# Reshaping a minibinder for gluconolactonase

The target is gluconolactonase from the Klebsiella/Raoultella group.

Target sequence: MRIDSDLTPRVIQCDIQGANGLAFSEDRRWMYTSDTPNAVIYRTPLDEQGEPGRREVFRRFQPGEGIPDGAAIDVEGCYWSAMFDGWRIARFSPTGEQLEEYRLPVRCPTMVCFGGADMRTLFITTTRENMAADEVAKYPLSGAIFTLPVAVAGMKKRAFIER

Starting minibinder sequence: DLHVAFNFDKDDKTPESLEKFLEAFKDFFENEKFYELFEKLVPAFVNGDFDEETVAELMEEFEDAGYDESKVMLLINFLRNNFA

Structure prediction before any mutation:
């Protein structure tokens, strides 16, 4: 199933890579995760062997701001989060400050990933799961995949397959 | 600047809908192996059958073919969220 048995604990945490905000910094010194039900993004420092240190809060969200779901990191080290129930994709600095947001015509983005030949196209998934029929009628693009050209490229690799 | 890459109706499982879905992801993967692996997704797509064992098997096959896991999870997560 996974590339190696000594990654079993990390494989469990990474089985749904990108879902719930799992991402690694380029230097592999930070692991980001989202606690979607509690509306918090955490980050955890990693040592040279990949052992986690003390997890810390990267960003908390208030009611009405949406909750962080899928995520990706760009080449400047900024964290892009799909703000589920928040009508947007938000770009956060390495210190957790929201630098930019990209509004959507639908309430529930779920995941983002960079692509395209230059890694400057953001692919955005959204969901219509558990939406009432009248919401889907009012926001008929609920569930669609969007693309968005972006000025900062995403990173080409994720740290999941380190062996 | 926001563009609609694919707008999937949950009741539309026609060959045309599947082709549009493939088109939306074609440039994302940029790998000829994508179509081979998509054929393994078709039964799950049509039946909405994305349990943990099916996801694990698909992840292993994509990894063996050399795909970036984060891109594969985006595809699988999209299907689970819209066909669950």
């Amino acid at each position: 199933m996974r590339i190696d048995s000594d990654l079993t604990p990390r494989v469990i945490q990474c089985d749904i890579q990108g879902a719930n905000g799992l991402a690694f910094s380029e230097d592999r010194r930070w692991m980001y995760t989202s606690d979607t039900p509690n509306a918090v993004i955490y980050r955890t420092p990693l040592d040279e062997q990949g052992e986690p240190g003390r997890r810390e809060v990267f960003r908390r969200f208030q009611p009405g701001e949406g909750i962080p779901d899928g995520a990706a990191i760009d080449v400047e080290g900024c964290y892009w989060s799909a703000m589920f129930d928040g009508w947007r994709i938000a770009r956060f600095s390495p210190t957790g400050e929201q630098l930019e947001e990209y509004r959507l015509p639908v309430r529930c983005p779920t995941m983002v990933c960079f692509g395209g030949a230059d890694m400057r196209t953001l692919f955005i998934t959204t969901t219509r799961e558990n939406m009432a029929a009248d919401e889907v009628a009012k926001y008929p693009l609920s569930g669609a995949i969007f693309t968005l050209p972006v000025a900062v490229a995403g990173m080409k690799k994720r740290a999941f397959i380190e062996r | 600047d926001l563009h609609v890459a694919f707008n999937f109706d949950k009741d539309d499982k026609t060959p045309e809908s599947l082709e549009k879905f493939l088109e939306a992801f074609k440039d994302f993967f940029e790998n000829e192996k994508f179509y081979e692996l998509f054929e393994k997704l078709v039964p799950a797509f049509v039946n909405g059958d994305f349990d943990e064992e099916t996801v694990a098997e698909l992840m292993e096959e994509f990894e063996d073919a050399g795909y970036d896991e984060s891109k594969v999870m985006l595809l699988i997560n999209f299907l689970r969220n819209n066909f669950a």

Every structure and binding effect described here is computed, not measured.

## 1. A5->L, L74->F and F78->Y

Do the binder swaps A5->L, L74->F and F78->Y give stronger binding, weaker binding or no change?

Prediction: Stronger binding than the starting design.

On the binder's strand, L5 keeps alanine's backbone hydrogen bond and side-chain contact with target I145, and also reaches F123 and T147. On helix 4, F74 holds on to target M111 and T125 but loses V112 and C113. Y78 still rests against target T125 and I145, adding a hydrogen bond to the G143 backbone.

Fuller packing and the new bond may explain the gain, though no swap is tested alone. All three carry forward into the current lead, meaning the best design so far.

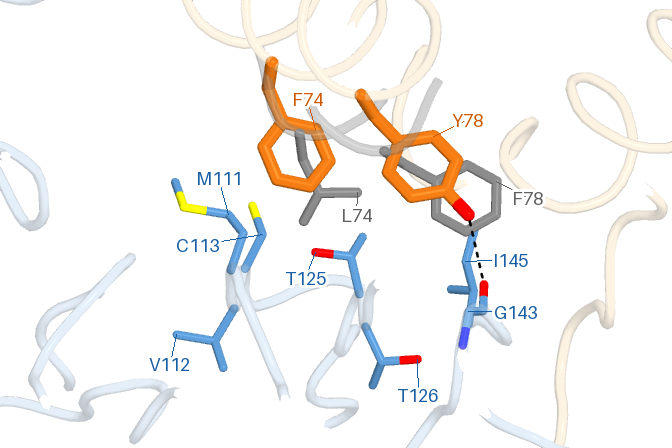
L74->F and F78->Y beside target M111, C113, T125, G143 and I145, with old side chains in gray, new ones in orange and target residues in blue. Here and below, any dashes link polar atoms that lie close in one sampled model; a bond that most other predictions lack is treated as absent in the text.

## 2. N7->F, E63->K, K71->D and N81->R

Would a variant with N7->F, E63->K, K71->D and N81->R be preferred over the current lead?

Prediction: No, neither binds better.

Binder loop residue 7 extends its reach from target A144 to R128, L141 and G143. On helix 3, K63 loses a faint contact with target D6. On helix 4, D71 gains a salt bridge to target K157, while R81 pairs with target D69 and E129, where asparagine only grazed E129. These added contacts bring no predicted benefit, and the swaps are dropped.

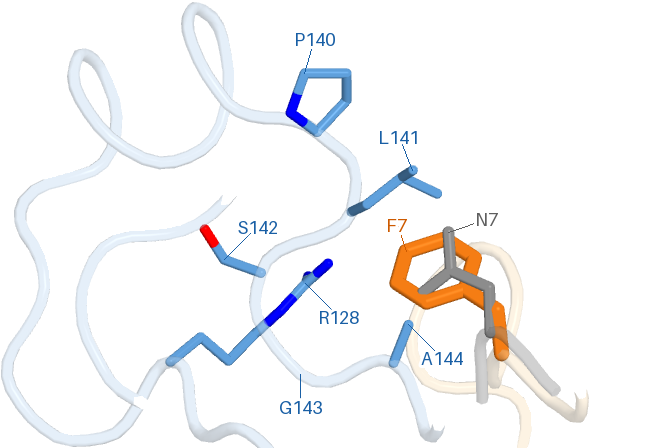
N7->F with target R128, L141, G143 and A144.

## 3. F8->Y

What consequence does F8->Y have for binding?

Prediction: Essentially none.

In this binder loop, phenylalanine only brushes target R128, whereas tyrosine settles against it. Aromatic rings can stack well with arginine, but the closer contact seems to add little here. F8 stays.

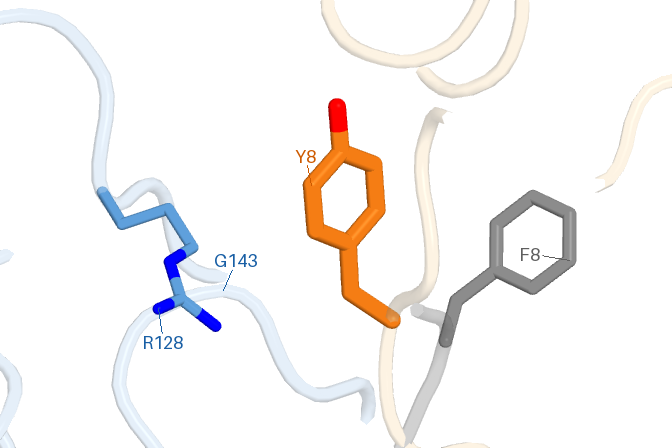
F8->Y near target R128 and G143.

## 4. A24->G

Does A24->G weaken binding?

Prediction: No, binding looks unaffected.

Neither residue makes lasting contact with the target from this spot on helix 1. Glycine tends to destabilize helices, but no such cost shows in predicted binding. The current lead keeps A24.

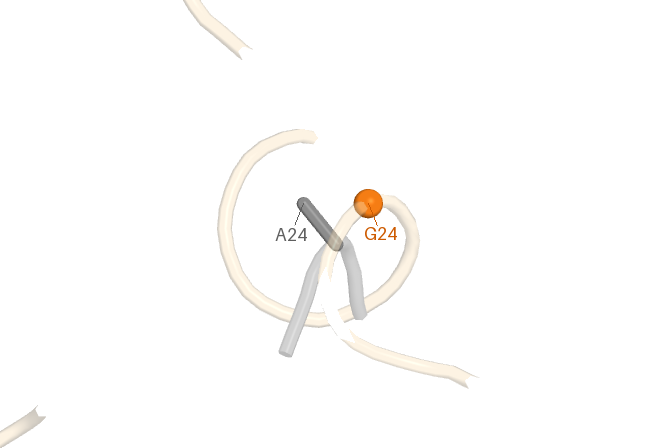
A24->G, with no target residue close enough to draw.

## 5. N7->E, F34->L, M59->E and E69->P

What happens to binding with N7->E, F34->L, M59->E and E69->P?

Prediction: It likely stays put.

Binder residue 7 trades target A144 for L141. Positions 34, 59 and 69, on helices 2, 3 and 4, have no stable target partner before or after. The binder shifts and its M73 meets target D15, but the rearrangement offers no apparent advantage, so none of the swaps is kept.

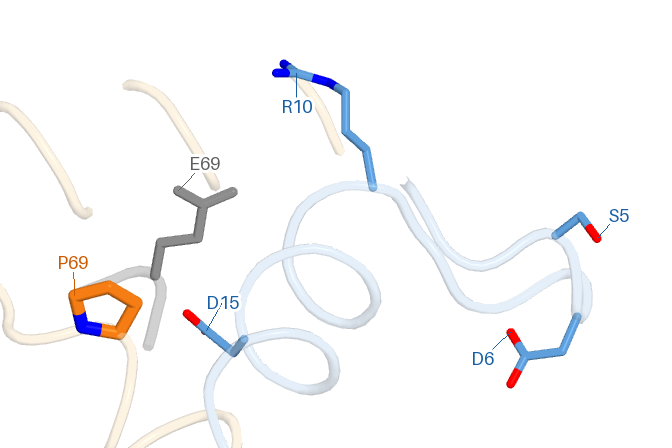
E69->P with target S5, D6, R10 and D15.

## 6. H3->E, F28->Y, K71->M and N81->S

Where does the combination of H3->E, F28->Y, K71->M and N81->S belong: stronger binder, weaker binder or no change?

Prediction: Stronger binder.

The binder settles into a different position. On helix 1, residue 28 leaves target C113 for G116, T121 and F123. Meanwhile M71 takes up contact with target C113, where lysine had no lasting partner. E3 preserves the backbone hydrogen bond to target T147, and S81, like asparagine, only skims target E129.

The new packing at 28 and 71 is a plausible cause, with methionine suiting a nonpolar patch better than lysine, but the credit belongs to the set. All four join the current lead.

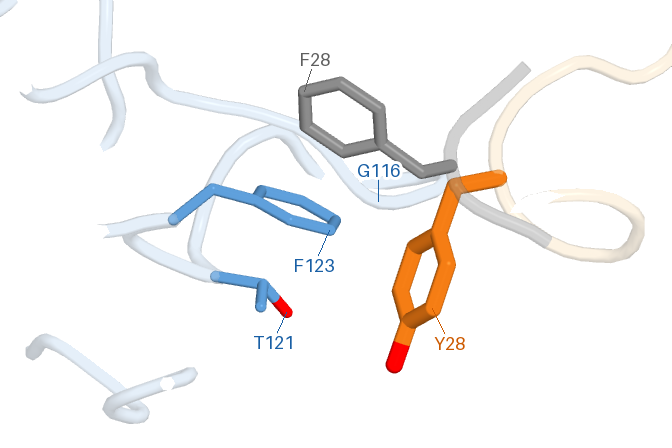
F28->Y with target G116, T121 and F123, the old binder overlaid on the new pose.

## 7. F74->Y

Would F74->Y engage the target better than the current lead does?

Prediction: No, the current lead binds better.

Binder F74 now lies against target M111, V112, C113, F123, I124 and T125. Tyrosine gives up the packing with V112 and I124, while hydrogen bonding to the backbone of F123, I124 and T125. Fitting a hydroxyl into this largely nonpolar site probably costs more, in crowding or lost contact with water, than those bonds repay. The swap is dropped.

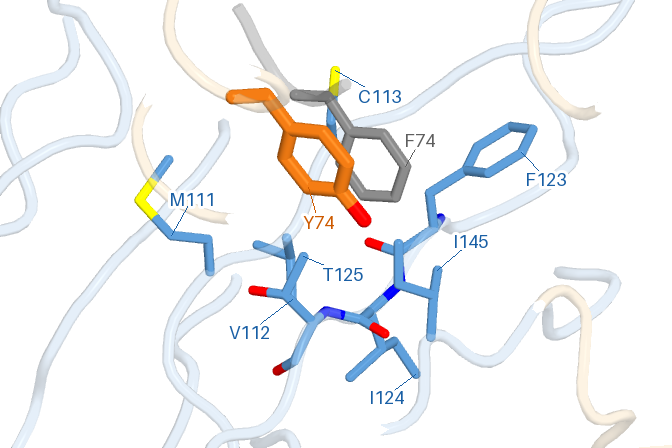
F74->Y among target M111, V112, C113, F123, I124 and T125.

## 8. E30->D

How does E30->D affect binding?

Prediction: Binding is about the same.

This binder loop residue becomes shorter but keeps its negative charge. Neither version holds on to the target, which fits the neutral result. E30 remains.

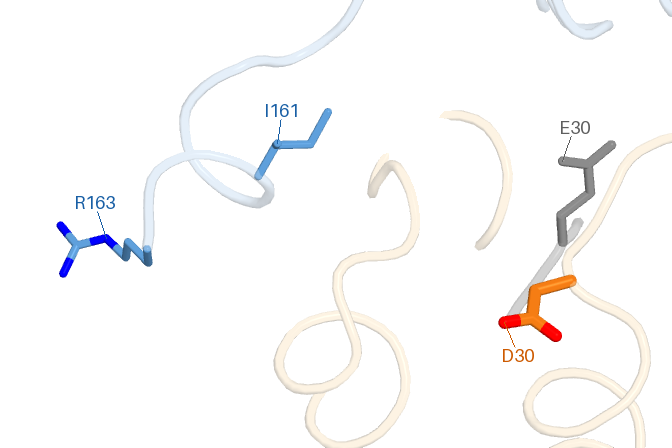
E30->D with target I161 and R163.

## 9. Y28->A

Does Y28->A weaken binding?

Prediction: Yes, it does.

The binder's tyrosine covers target G116, T121 and F123, and alanine's methyl group reaches none of them. Because this swap comes alone, it is good evidence that the large side chain on helix 1 supports the modelled interface. Y28 stays.

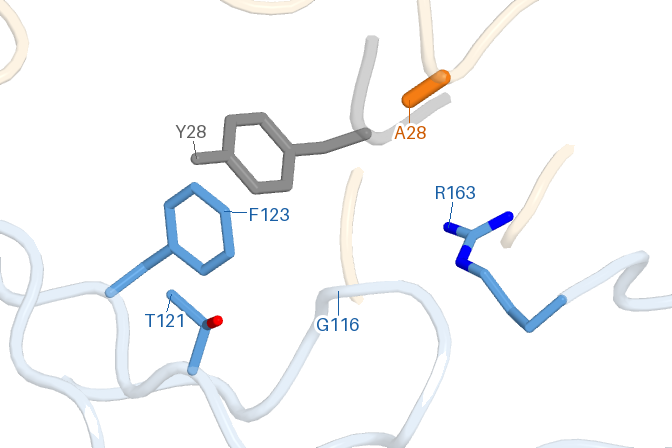
Y28->A beside target G116, T121, F123 and R163.

## 10. E3->W, D68->W, F74->L and Y78->M

What happens to binding in the variant carrying E3->W, D68->W, F74->L and Y78->M?

Prediction: It likely drops sharply.

Binder W3 retains the backbone bond to target T147, and loop residue 68 exchanges a glancing contact with target K157 for packing against R158. L74 keeps target M111, C113 and T125 but loses V112, F123 and I124. M78 still meets target T125 and I145, without tyrosine's hydrogen bond to G143. The binder also moves, bringing its F8 against target I145.

Losing the Y78 ring and hydroxyl may matter, but the four effects cannot be separated. None of the swaps carries forward.

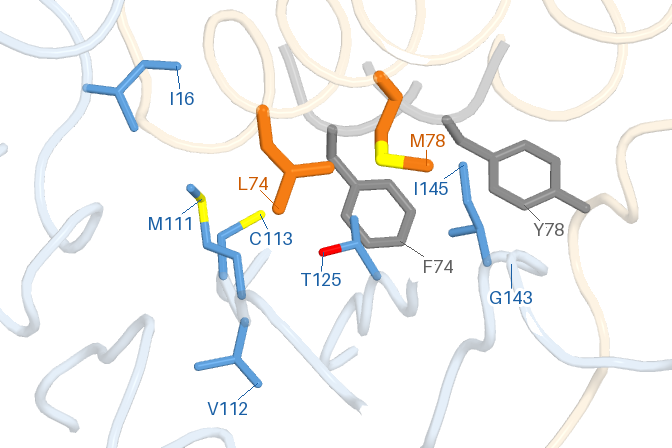
F74->L and Y78->M with target M111, C113, T125, G143 and I145.

## 11. F74->M

Does F74->M make a stronger binder, a weaker one or no difference?

Prediction: A stronger binder.

Methionine touches target M111, C113 and T125, giving up the ring's contacts with V112, F123 and I124. A slim, flexible, nonpolar chain may fit against these target strands with less strain. Leucine reaches the same residues in variant 10, but the accompanying swaps there obscure its own effect. M74 enters the current lead.

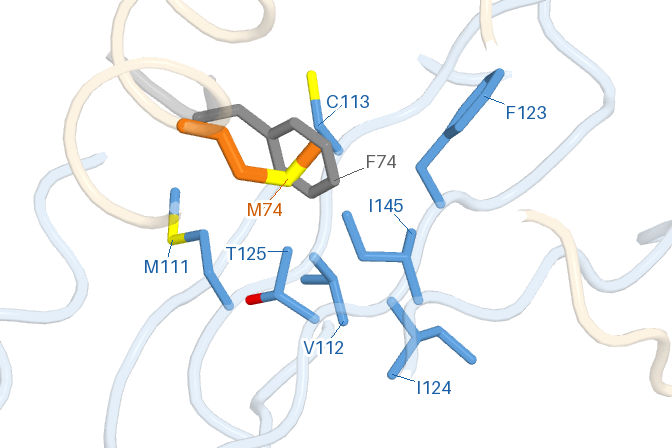
F74->M beside target M111, V112, C113, F123, I124 and T125.

## 12. E19->K

Would the E19->K variant be preferred over the current lead?

Prediction: No, the two bind about equally well.

The swap reverses a charge on helix 1, but neither side chain has a regular partner on the target, so there is probably little to gain or lose. E19 is retained.

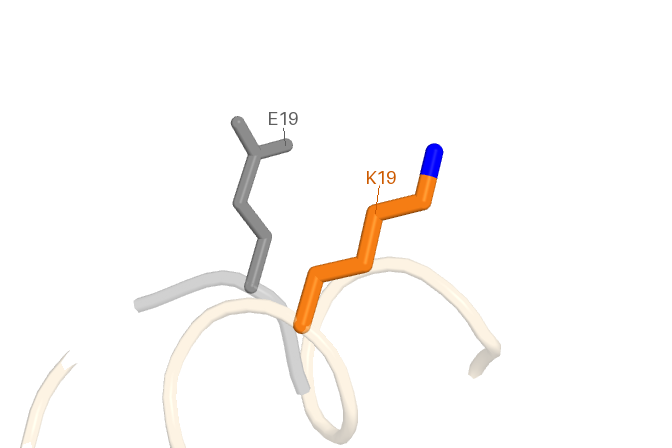
E19->K, with no target residue within drawing range.

## 13. D11->V

What does D11->V do to binding?

Prediction: It leaves binding much as it is.

Aspartate in this binder loop makes only marginal contact with target R128, and valine loses it. Despite the opposite charges, that pairing appears to contribute little. The current lead keeps D11.

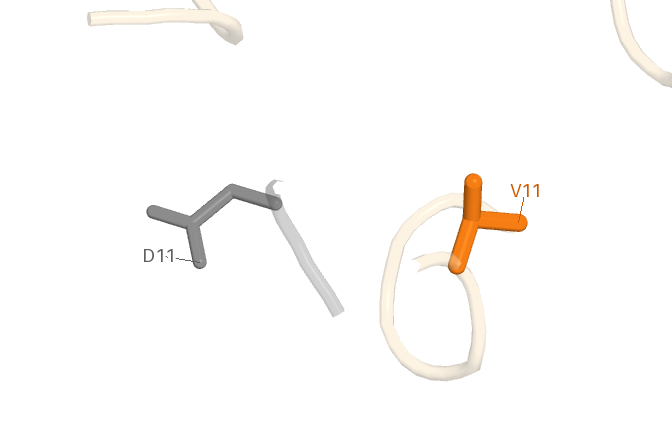
D11->V, with the old binder overlaid on the new pose and no target residue near enough to draw.

## 14. F6->A, F8->H and Y28->W

Do F6->A, F8->H and Y28->W together weaken binding?

Prediction: Yes, by a large margin.

On the binder's strand, A6 keeps the backbone bond to target I145. H8 loses the packing that F8 now makes with target R128. W28 meets target G116, T121 and F123 just as tyrosine does, and binder M74 gains contact with F123.

These modest contact changes do not fully explain so large a drop. Removing the F6 ring might disturb the binder's own packing, or tryptophan might fit awkwardly, but neither idea is tested alone. All three swaps are dropped.

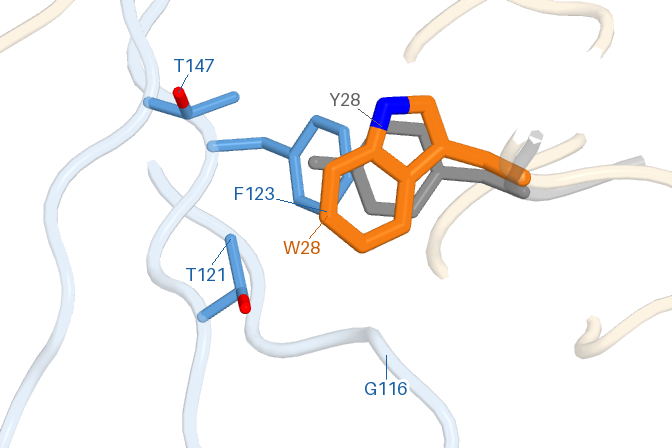
Y28->W with target G116, T121, F123 and T147.

## 15. D1->S

Which describes D1->S: stronger binding, weaker binding or no change?

Prediction: Stronger binding.

At the binder's N-terminus, aspartate and serine both sit at the very edge of contact with target T147, L148 and P149. The swap removes a negative charge, but the contacts do not explain the gain. S1 becomes part of the current lead.

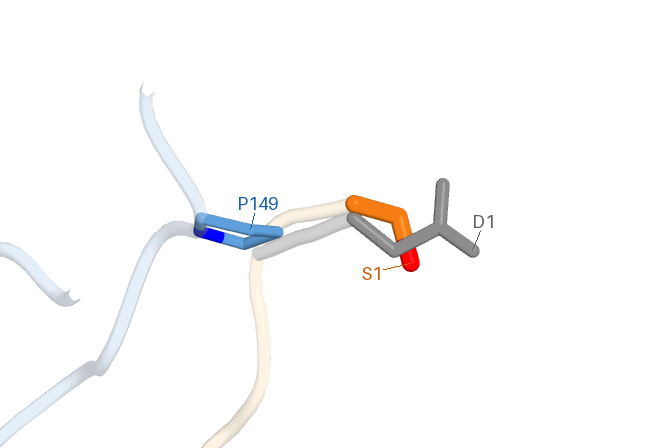
D1->S near target P149.

## 16. M74->F

Would M74->F be preferred over the current lead for engaging the target?

Prediction: No, the current lead binds far better.

Restoring the ring adds target V112, F123 and I124 to methionine's partners M111, C113 and T125. As in variant 11, the side chain that touches more residues fares worse, suggesting that fit matters more than reach at this site. M74 stays.

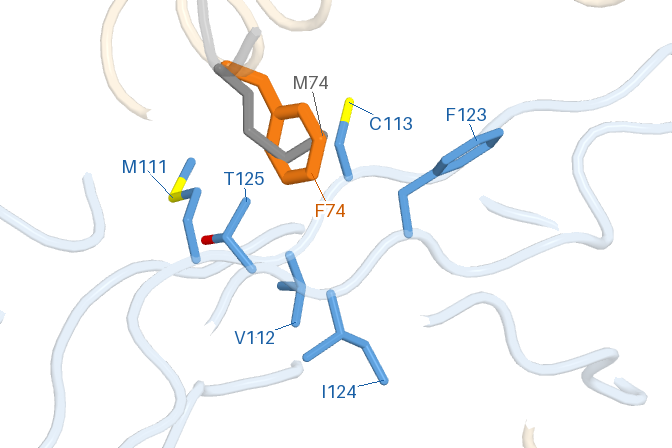
M74->F among target M111, V112, C113, F123, I124 and T125.

## The resulting design

The best design overall is variant 15, predicted to bind far better than the start. Its net swaps are D1->S, H3->E, A5->L, F28->Y, K71->M, L74->M, F78->Y and N81->S.

Final sequence: SLEVLFNFDKDDKTPESLEKFLEAFKDYFENEKFYELFEKLVPAFVNGDFDEETVAELMEEFEDAGYDESMVMMLINYLRSNFA

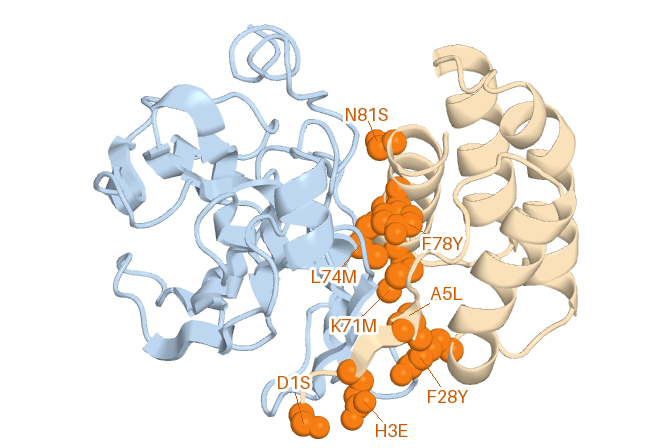
The whole final complex, with the target in pale blue, the binder in pale orange and side chains that differ from the start as orange spheres.

## What this target wants from a binder

The predictions favor a binder strand that pairs with the target's backbone, with binder positions 3, 5 and 6 hydrogen bonding to the stretch from I145 to T147. Nonpolar side chains surround that pairing: binder L2 and V4 meet the surface around target F146, while binder L5, F21 and F25 gather on target I145. Nearby, binder F8 lies against target R128 and G143.

On the helices, the clearest predicted preferences are flexible methionine at 74, facing target M111, C113 and T125, and tyrosine over alanine at 28, facing target T121 and F123. The favored design also has methionine at 71, against target C113 and F123, and tyrosine at 78, combining ring packing with a bond to the target's G143 backbone. Like L5, those two arrive in groups, so their individual value is less certain. Serine is favored over aspartate at position 1 for unclear reasons.

The predictions argue against phenylalanine or tyrosine at 74 and against trimming 28 to alanine. They also suggest caution in replacing binder F6, F8 or Y78, or enlarging Y28, since each change features in a combination that fares much worse. Extra salt bridges and swaps away from the interface bring no computed gain in these variants, and touching more of the target is no guarantee of better predicted binding.